# Changing a minibinder against a Kineococcus protein

The starting design was a 94-residue minibinder that laid its β-sheet against the strands of its target, a pyridoxamine 5'-phosphate oxidase-like protein from Kineococcus.

Target sequence: MGTAEEIGTAECKELLASRNLGVIAYTEHALPAIRTVNYVVDGDEVLIRTTADSIFARAVANATVALNVHVVDVDQRSGWSVTAVGRARLLPAEQSQALSGKLGTWAPEDSGQVLHLRLQKLTGRRMRAGAAQLAPDQELLLA

Starting binder sequence: MSKYKRYKAEIESDNGVSEVEVDIWHYDDNHIAVDLNFPDKVVAFADFKRDENGKWSAKYGQEDFGKDGVKYGPVEEKIKKQLLEIFEEFLESL

All structures and binding effects described here were computed, and none has been tested by experiment.

Acidic binder residues faced the target's arginines: E21 and D23 paired with R118, D35 and D47 with R89, and E63 with R87. Binder R6 supplied the opposite charge to target E45. Among the binder's aromatics, Y4 rested on target P92 and Q95, W25 on R89, L91 and H116, Y27 on L90 and P92, and F45 on R87. From a loop, binder F65 covered target T64, V85, G86 and Q120.

Every change below was made in the binder, and each trial was compared with the running best, initially this design.

## Trial 1: Y4L, H26N, K41F and F45W

Binding-wise, the variant with Y4L, H26N, K41F and F45W was predicted to be impaired. On strand 1, leucine only grazed the target where tyrosine had packed against P92 and Q95. W45 kept the contact with target R87, while positions 26 and 41 remained marginal. Binder Y27 also left target L90 for N62. Lost packing may have mattered, but no single change could be blamed.

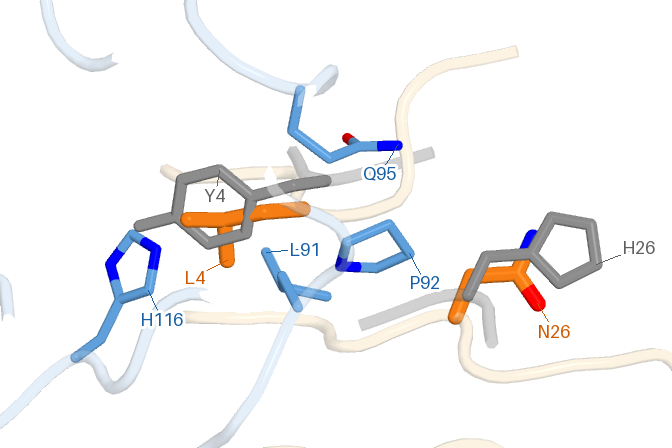
Y4L and H26N near target L91, P92, Q95 and H116, with old side chains gray, new ones orange and target residues blue. Only one of the repeated predictions is pictured each time, with dashes for its possible hydrogen bonds; a bond that most other predictions lack is treated as absent in the text.

## Trial 2: E21A

With E21A, predicted binding went down. The strand 2 glutamate had formed a salt bridge with target R118, although it also lay near the like-charged E45. Alanine hardly reached R118, and binder Y27 stopped packing on target L90. The small side chain apparently gave up an interaction without prompting any replacement.

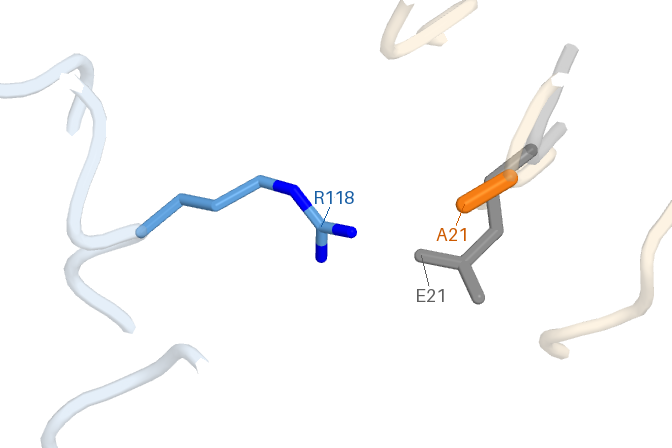
E21A beside target R118.

## Trial 3: H26Q

The modelled interface for H26Q was likely worse than that of the running best. Histidine and glutamine both merely brushed target P92 from strand 2. Elsewhere, binder D35 lost its packing against target R89, but the contacts at position 26 did not explain the result.

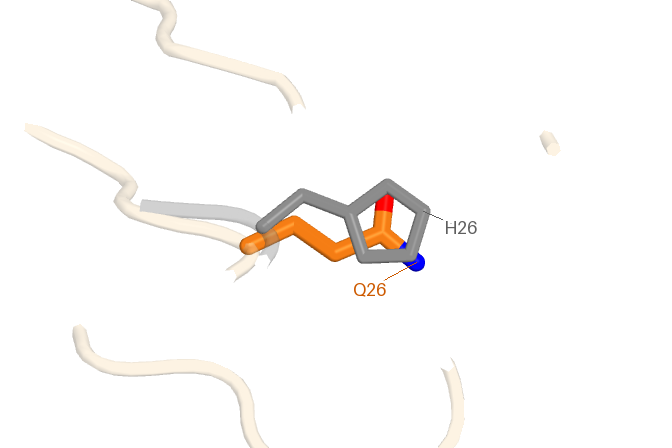
H26Q, with no target residue close enough to be drawn.

## Trial 4: R6Q, H26D, N37D and V70T

The variant carrying R6Q, H26D, N37D and V70T was predicted to bind much less tightly than the running best. Q6 lost arginine's salt bridge with target E45. On strand 3, D37 formed a salt bridge with target R118 in place of asparagine's hydrogen bond and packing, while D26 and T70 had no lasting contact. The new charge pair evidently could not rescue this combination.

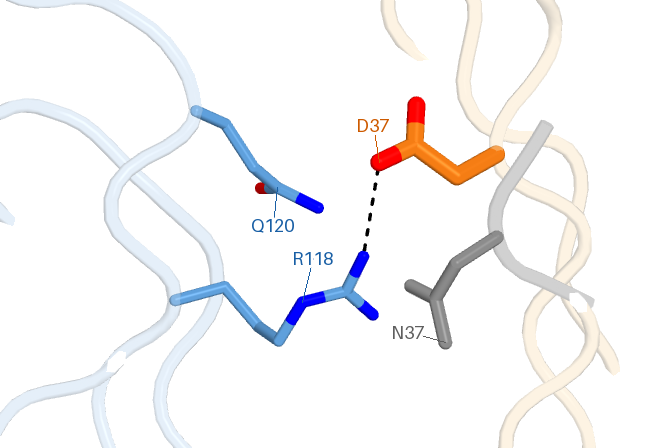
N37D beside target R118 and Q120.

## Trial 5: R6Y

When it came to R6Y, computed binding got worse. Tyrosine removed the positive charge near target R118, but also the salt bridge with E45, and it scarcely met the target. Binder N37 lost its hydrogen bond to R118 too. This suggested that pairing with the target's acid was worth more than relieving the nearby repulsion.

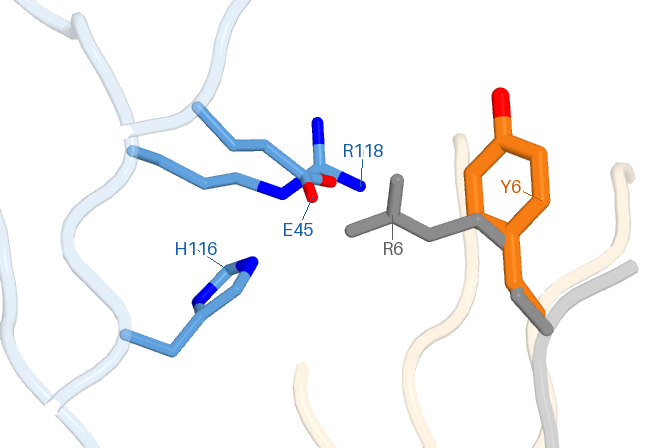
R6Y among target E45, H116 and R118.

## Trial 6: W25F

The W25F variant was essentially unchanged in predicted binding. The smaller ring on strand 2 still packed against target R89 and L91, and exchanged H116 for P92. Binder Y4 gained packing on L91, and binder D47 a hydrogen bond to target N62. Either aromatic seemed able to cover this patch, and the running best kept W25.

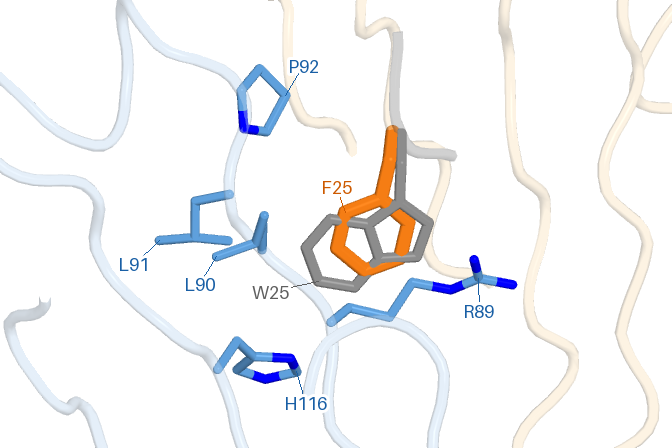
W25F against target R89, L90, L91, P92 and H116.

## Trial 7: K3V, N37E, K41N and V70Y

With K3V, N37E, K41N and V70Y together, expected binding fell. E37 formed a salt bridge with target R118, but binder E21 lost its own, so the acids may have competed for one partner. The other changed positions had little contact before or after, and their share of the decline was unknown.

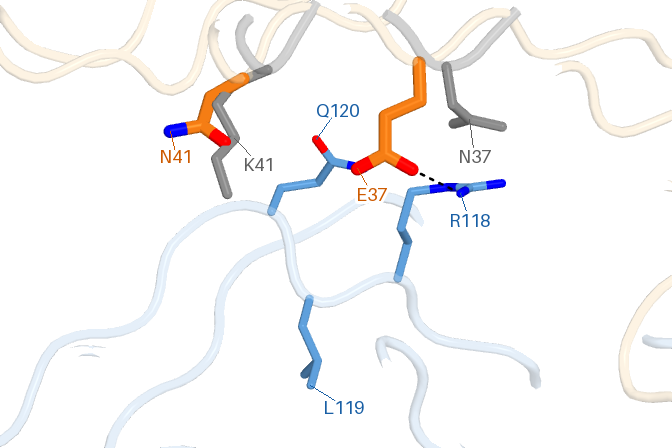
N37E and K41N near target R118, L119 and Q120.

## Trial 8: Y27Q

The predicted interface for Y27Q was likely better than that of the running best. On strand 2, tyrosine had packed on target L90 and P92 and hydrogen-bonded to the L90 backbone. Glutamine instead hydrogen-bonded to target N62. Binder R6 now reached target D44 as well as E45, and binder K3 settled on target Q95.

The slimmer, flexible amide may have let the sheet seat more favorably, despite the lost ring contacts. Y27Q was carried forward.

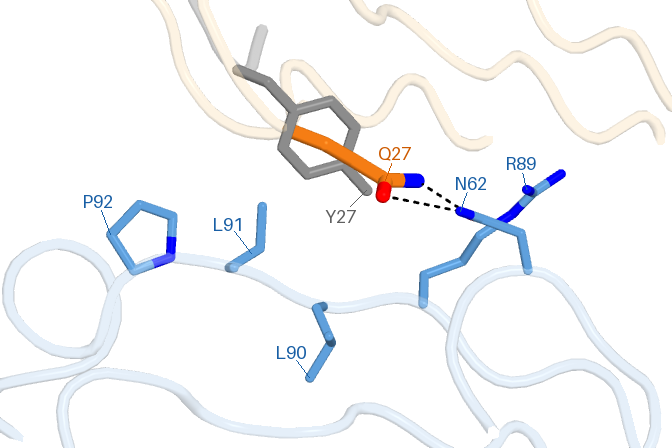
Y27Q among target N62, R89, L90, L91 and P92.

## Trial 9: R6Y with Q27 in place

On this new background, the R6Y variant was predicted to bind less tightly than the running best. Arginine had bridged target D44 and E45, whereas tyrosine held no stable contact. A new backbone hydrogen bond from binder G66 to target K121 did not make up the difference. As in trial 5, the acidic patch seemed to favor a positive partner.

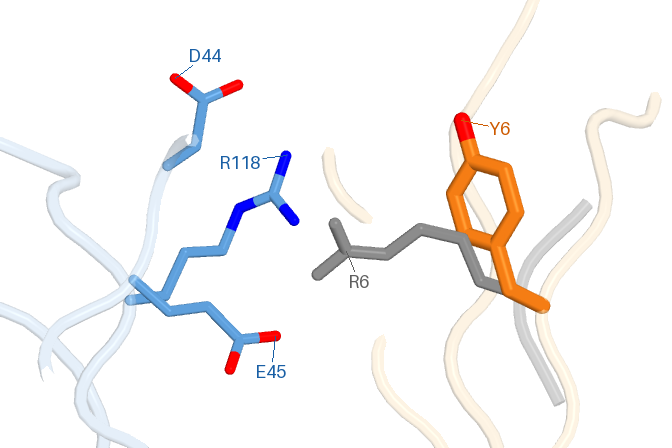
R6Y near target D44, E45 and R118.

## Trial 10: M1S, D29E, K49E and K67P

When M1S, D29E, K49E and K67P were combined, modelled binding got better. At the N-terminus, serine hydrogen-bonded to target Q95, where methionine had made no lasting contact. P67 grazed target K121, and binder D47 gained packing on target N62. Positions 29 and 49 stayed out of contact.

Proline may have stiffened the loop holding F65, and the extra negative charge may have suited this arginine-rich face, but no change was tested alone. All four were carried forward.

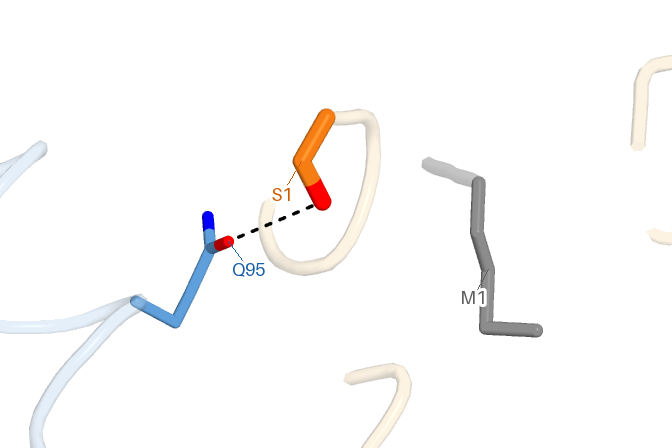
M1S beside target Q95, with the old binder laid onto the new pose.

## Trial 11: R6Y, D35L, K41Y and F65Q

Predicted binding was impaired in the variant with R6Y, D35L, K41Y and F65Q. The binder took a different pose, with Y6 on target R118, L35 on P92 and Q95, Y41 on N62 and Q65 on L90. Gone were the salt bridges of R6 and D35 and the broad packing of F65. The new contacts described another arrangement, so they said little about what suited the original one.

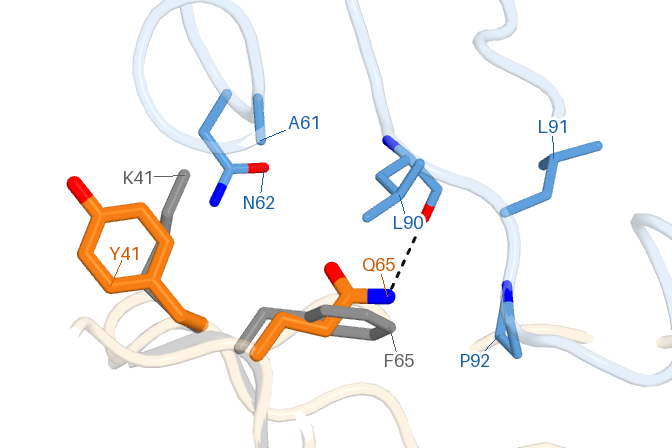
F65Q and K41Y near target A61, N62, L90, L91 and P92, with the old binder laid onto the new pose.

## Trial 12: W25K, N37D, D47H and F65T

With W25K, N37D, D47H and F65T, computed binding dropped sharply. The variant could not be placed reliably, so its contacts were unknown. The changes removed the rings of W25 and F65, the acid through which D47 paired with target R89, and the amide through which N37 bonded to target Q120. Lysine also brought positive charge to a position that had faced R89. Any of these could have contributed.

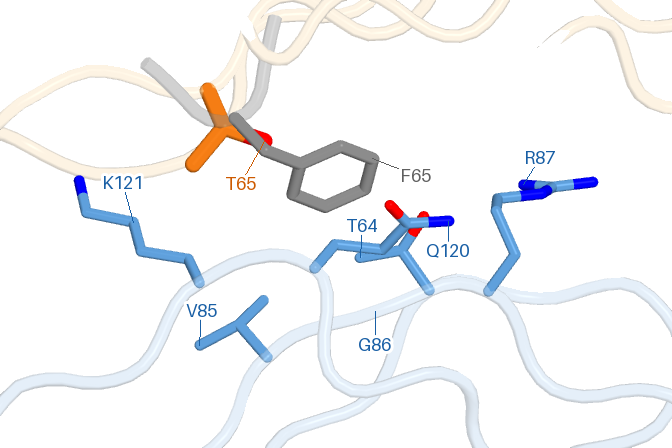
F65T near target T64, V85, G86, R87, Q120 and K121, with the variant laid onto the earlier design's pose.

## Trial 13: D35Y

The modelled interface for D35Y was likely far worse than that of the running best. Aspartate on strand 3 had formed a salt bridge with target R89, and with tyrosine no dependable pose emerged. Because this change stood alone, it marked position 35 as sensitive. Lost charge, added bulk or both may have been responsible.

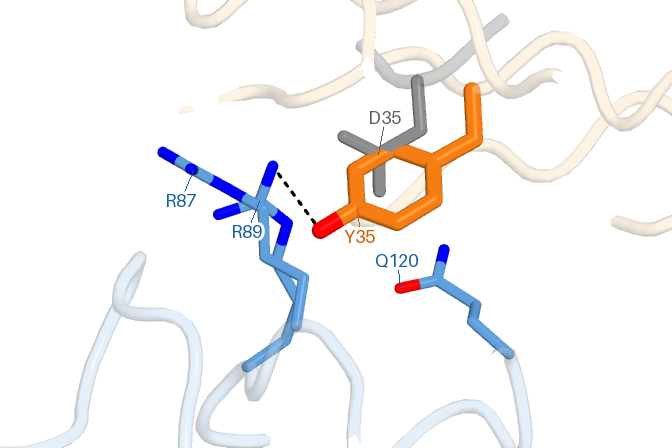
D35Y near target R87, R89 and Q120.

## Trial 14: E21Y

The E21Y variant was expected to bind about as tightly as the running best. Tyrosine made no steady contact, removing both the salt bridge with target R118 and the like-charge approach to D44. Binder N37 lost its contacts, but Y4 gained a hydrogen bond to target R118 and G66 one to target K121.

Such compensation, absent with E21A, may explain the different outcomes, although the backgrounds also differed. E21 was retained, but its salt bridge appeared replaceable.

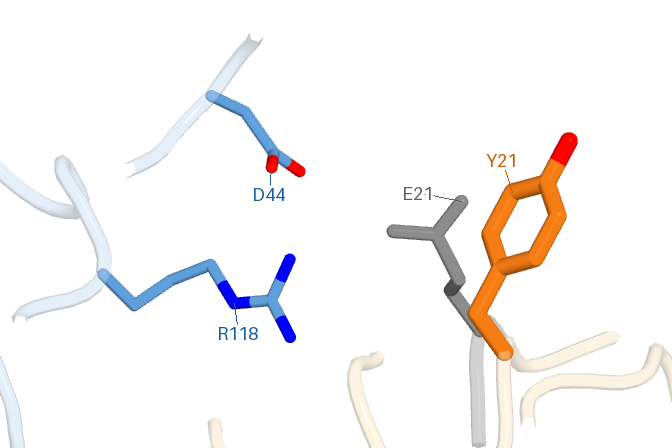
E21Y near target D44 and R118.

## Trial 15: E92A

When it came to E92A, predicted binding stayed about where it was. Neither glutamate nor alanine at this position on the binder's helix engaged the target, which fitted the neutral result. The change was not kept.

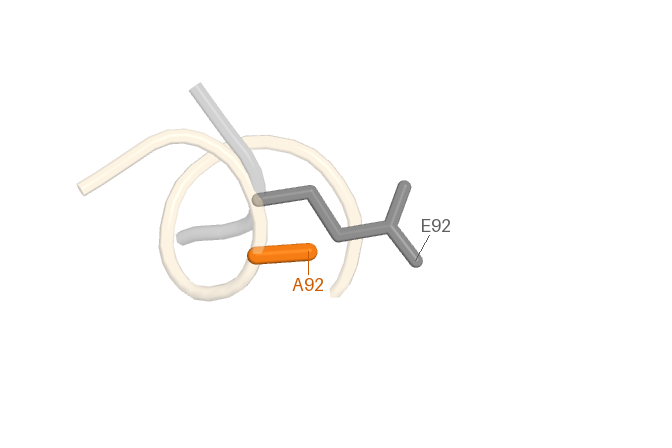
E92A, with no target residue near enough to be shown.

## Trial 16: H26F, Q27I, K41V and D47L

The variant with H26F, Q27I, K41V and D47L was severely impaired in computed binding. Its placement was too uncertain to assign contacts. Hydrophobic side chains could reproduce neither the hydrogen bond of Q27 to target N62 nor the salt bridge of D47 with target R89. These losses were plausible causes, though H26F and K41V could not be excluded.

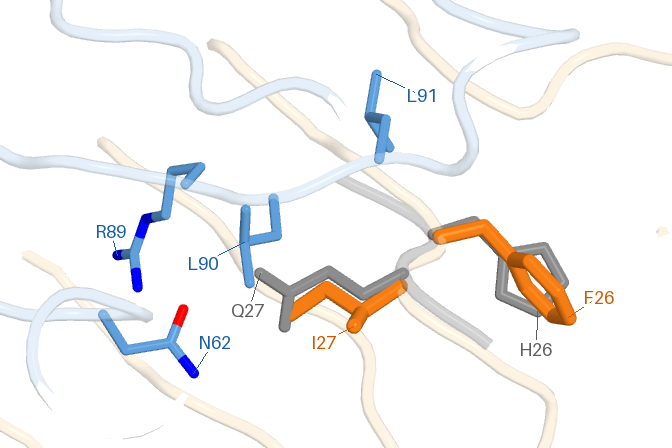
Q27I and H26F near target N62, R89, L90 and L91, with the variant laid onto the earlier design's pose.

## Trial 17: A33S

With A33S, expected binding roughly stayed put. On strand 3, serine kept alanine's packing against target R89 and added hydrogen bonds to N62 and R89. Polar groups give up bonds to water when they pair, which may be why the added contacts brought no clear gain. A33 remained.

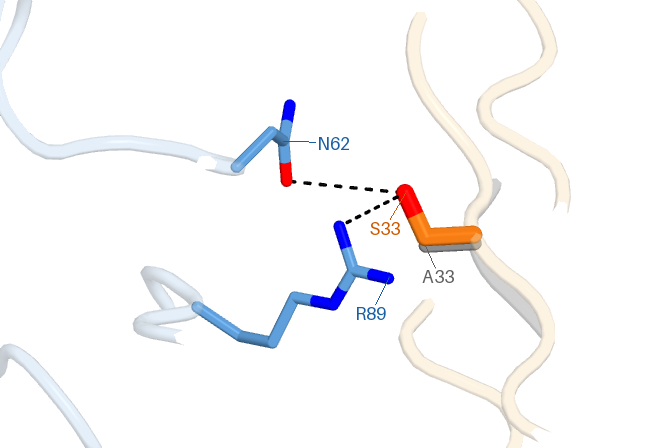
A33S beside target N62 and R89.

## Trial 18: K3E

The predicted interface for K3E was likely on a par with that of the running best. Both side chains packed against target Q95 from the N-terminal loop, and binder Y4 gained a hydrogen bond to target E45. This contact seemed to depend little on charge, and K3 was retained.

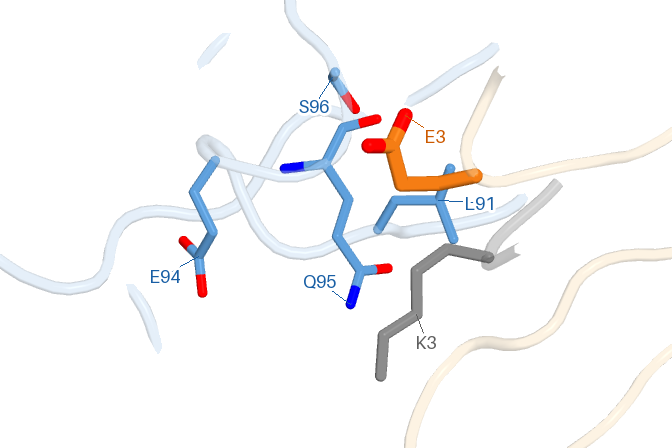
K3E near target L91, E94, Q95 and S96.

## The final design

The overall best came from trial 10 and carried M1S, Y27Q, D29E, K49E and K67P. It was predicted to bind far better than the starting design, with a confidently modelled interface.

Final binder sequence: SSKYKRYKAEIESDNGVSEVEVDIWHQDENHIAVDLNFPDKVVAFADFERDENGKWSAKYGQEDFGPDGVKYGPVEEKIKKQLLEIFEEFLESL

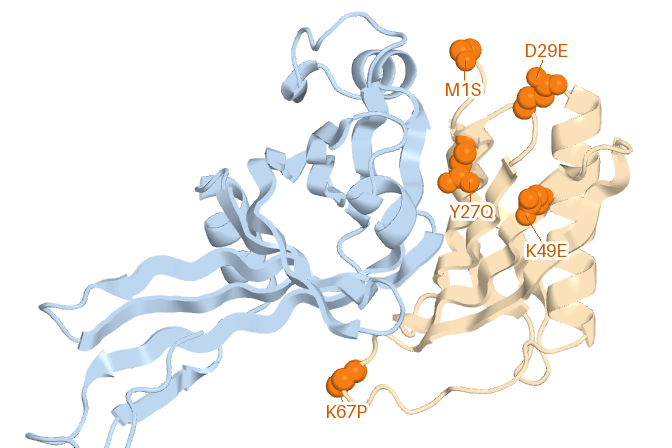
The whole final complex, with the target pale blue, the binder pale orange and side chains that differ from the start as orange spheres.

## What this target wants from a binder

The predictions favored acids facing the target's arginines: binder D35 and D47 at R89, D23 and the more replaceable E21 at R118, and E63 at R87. Of these, D35 had the strongest support from a single change, while D23 and E63 were never varied. Opposite target D44 and E45, they favored arginine at binder position 6.

Neutral polar side chains complemented these charges. Glutamine at binder position 27 reached target N62 and outperformed tyrosine. Binder N37 met target R118 and Q120, and S1 met Q95, although their individual contributions were not isolated.

Aromatics supplied the packing. Binder position 25 accepted tryptophan or phenylalanine over target R89 and L91. F45 lay on target R87, and F65 spread across T64, V85 to R87, Q120 and K121, though both were changed only alongside other residues.

The predictions argued against tyrosine at binder positions 6 and 35, alanine at 21 and glutamine at 26. More tentatively, they disfavored combinations that put another acid at 37, removed the ring at 65, or made 27 and 47 hydrophobic.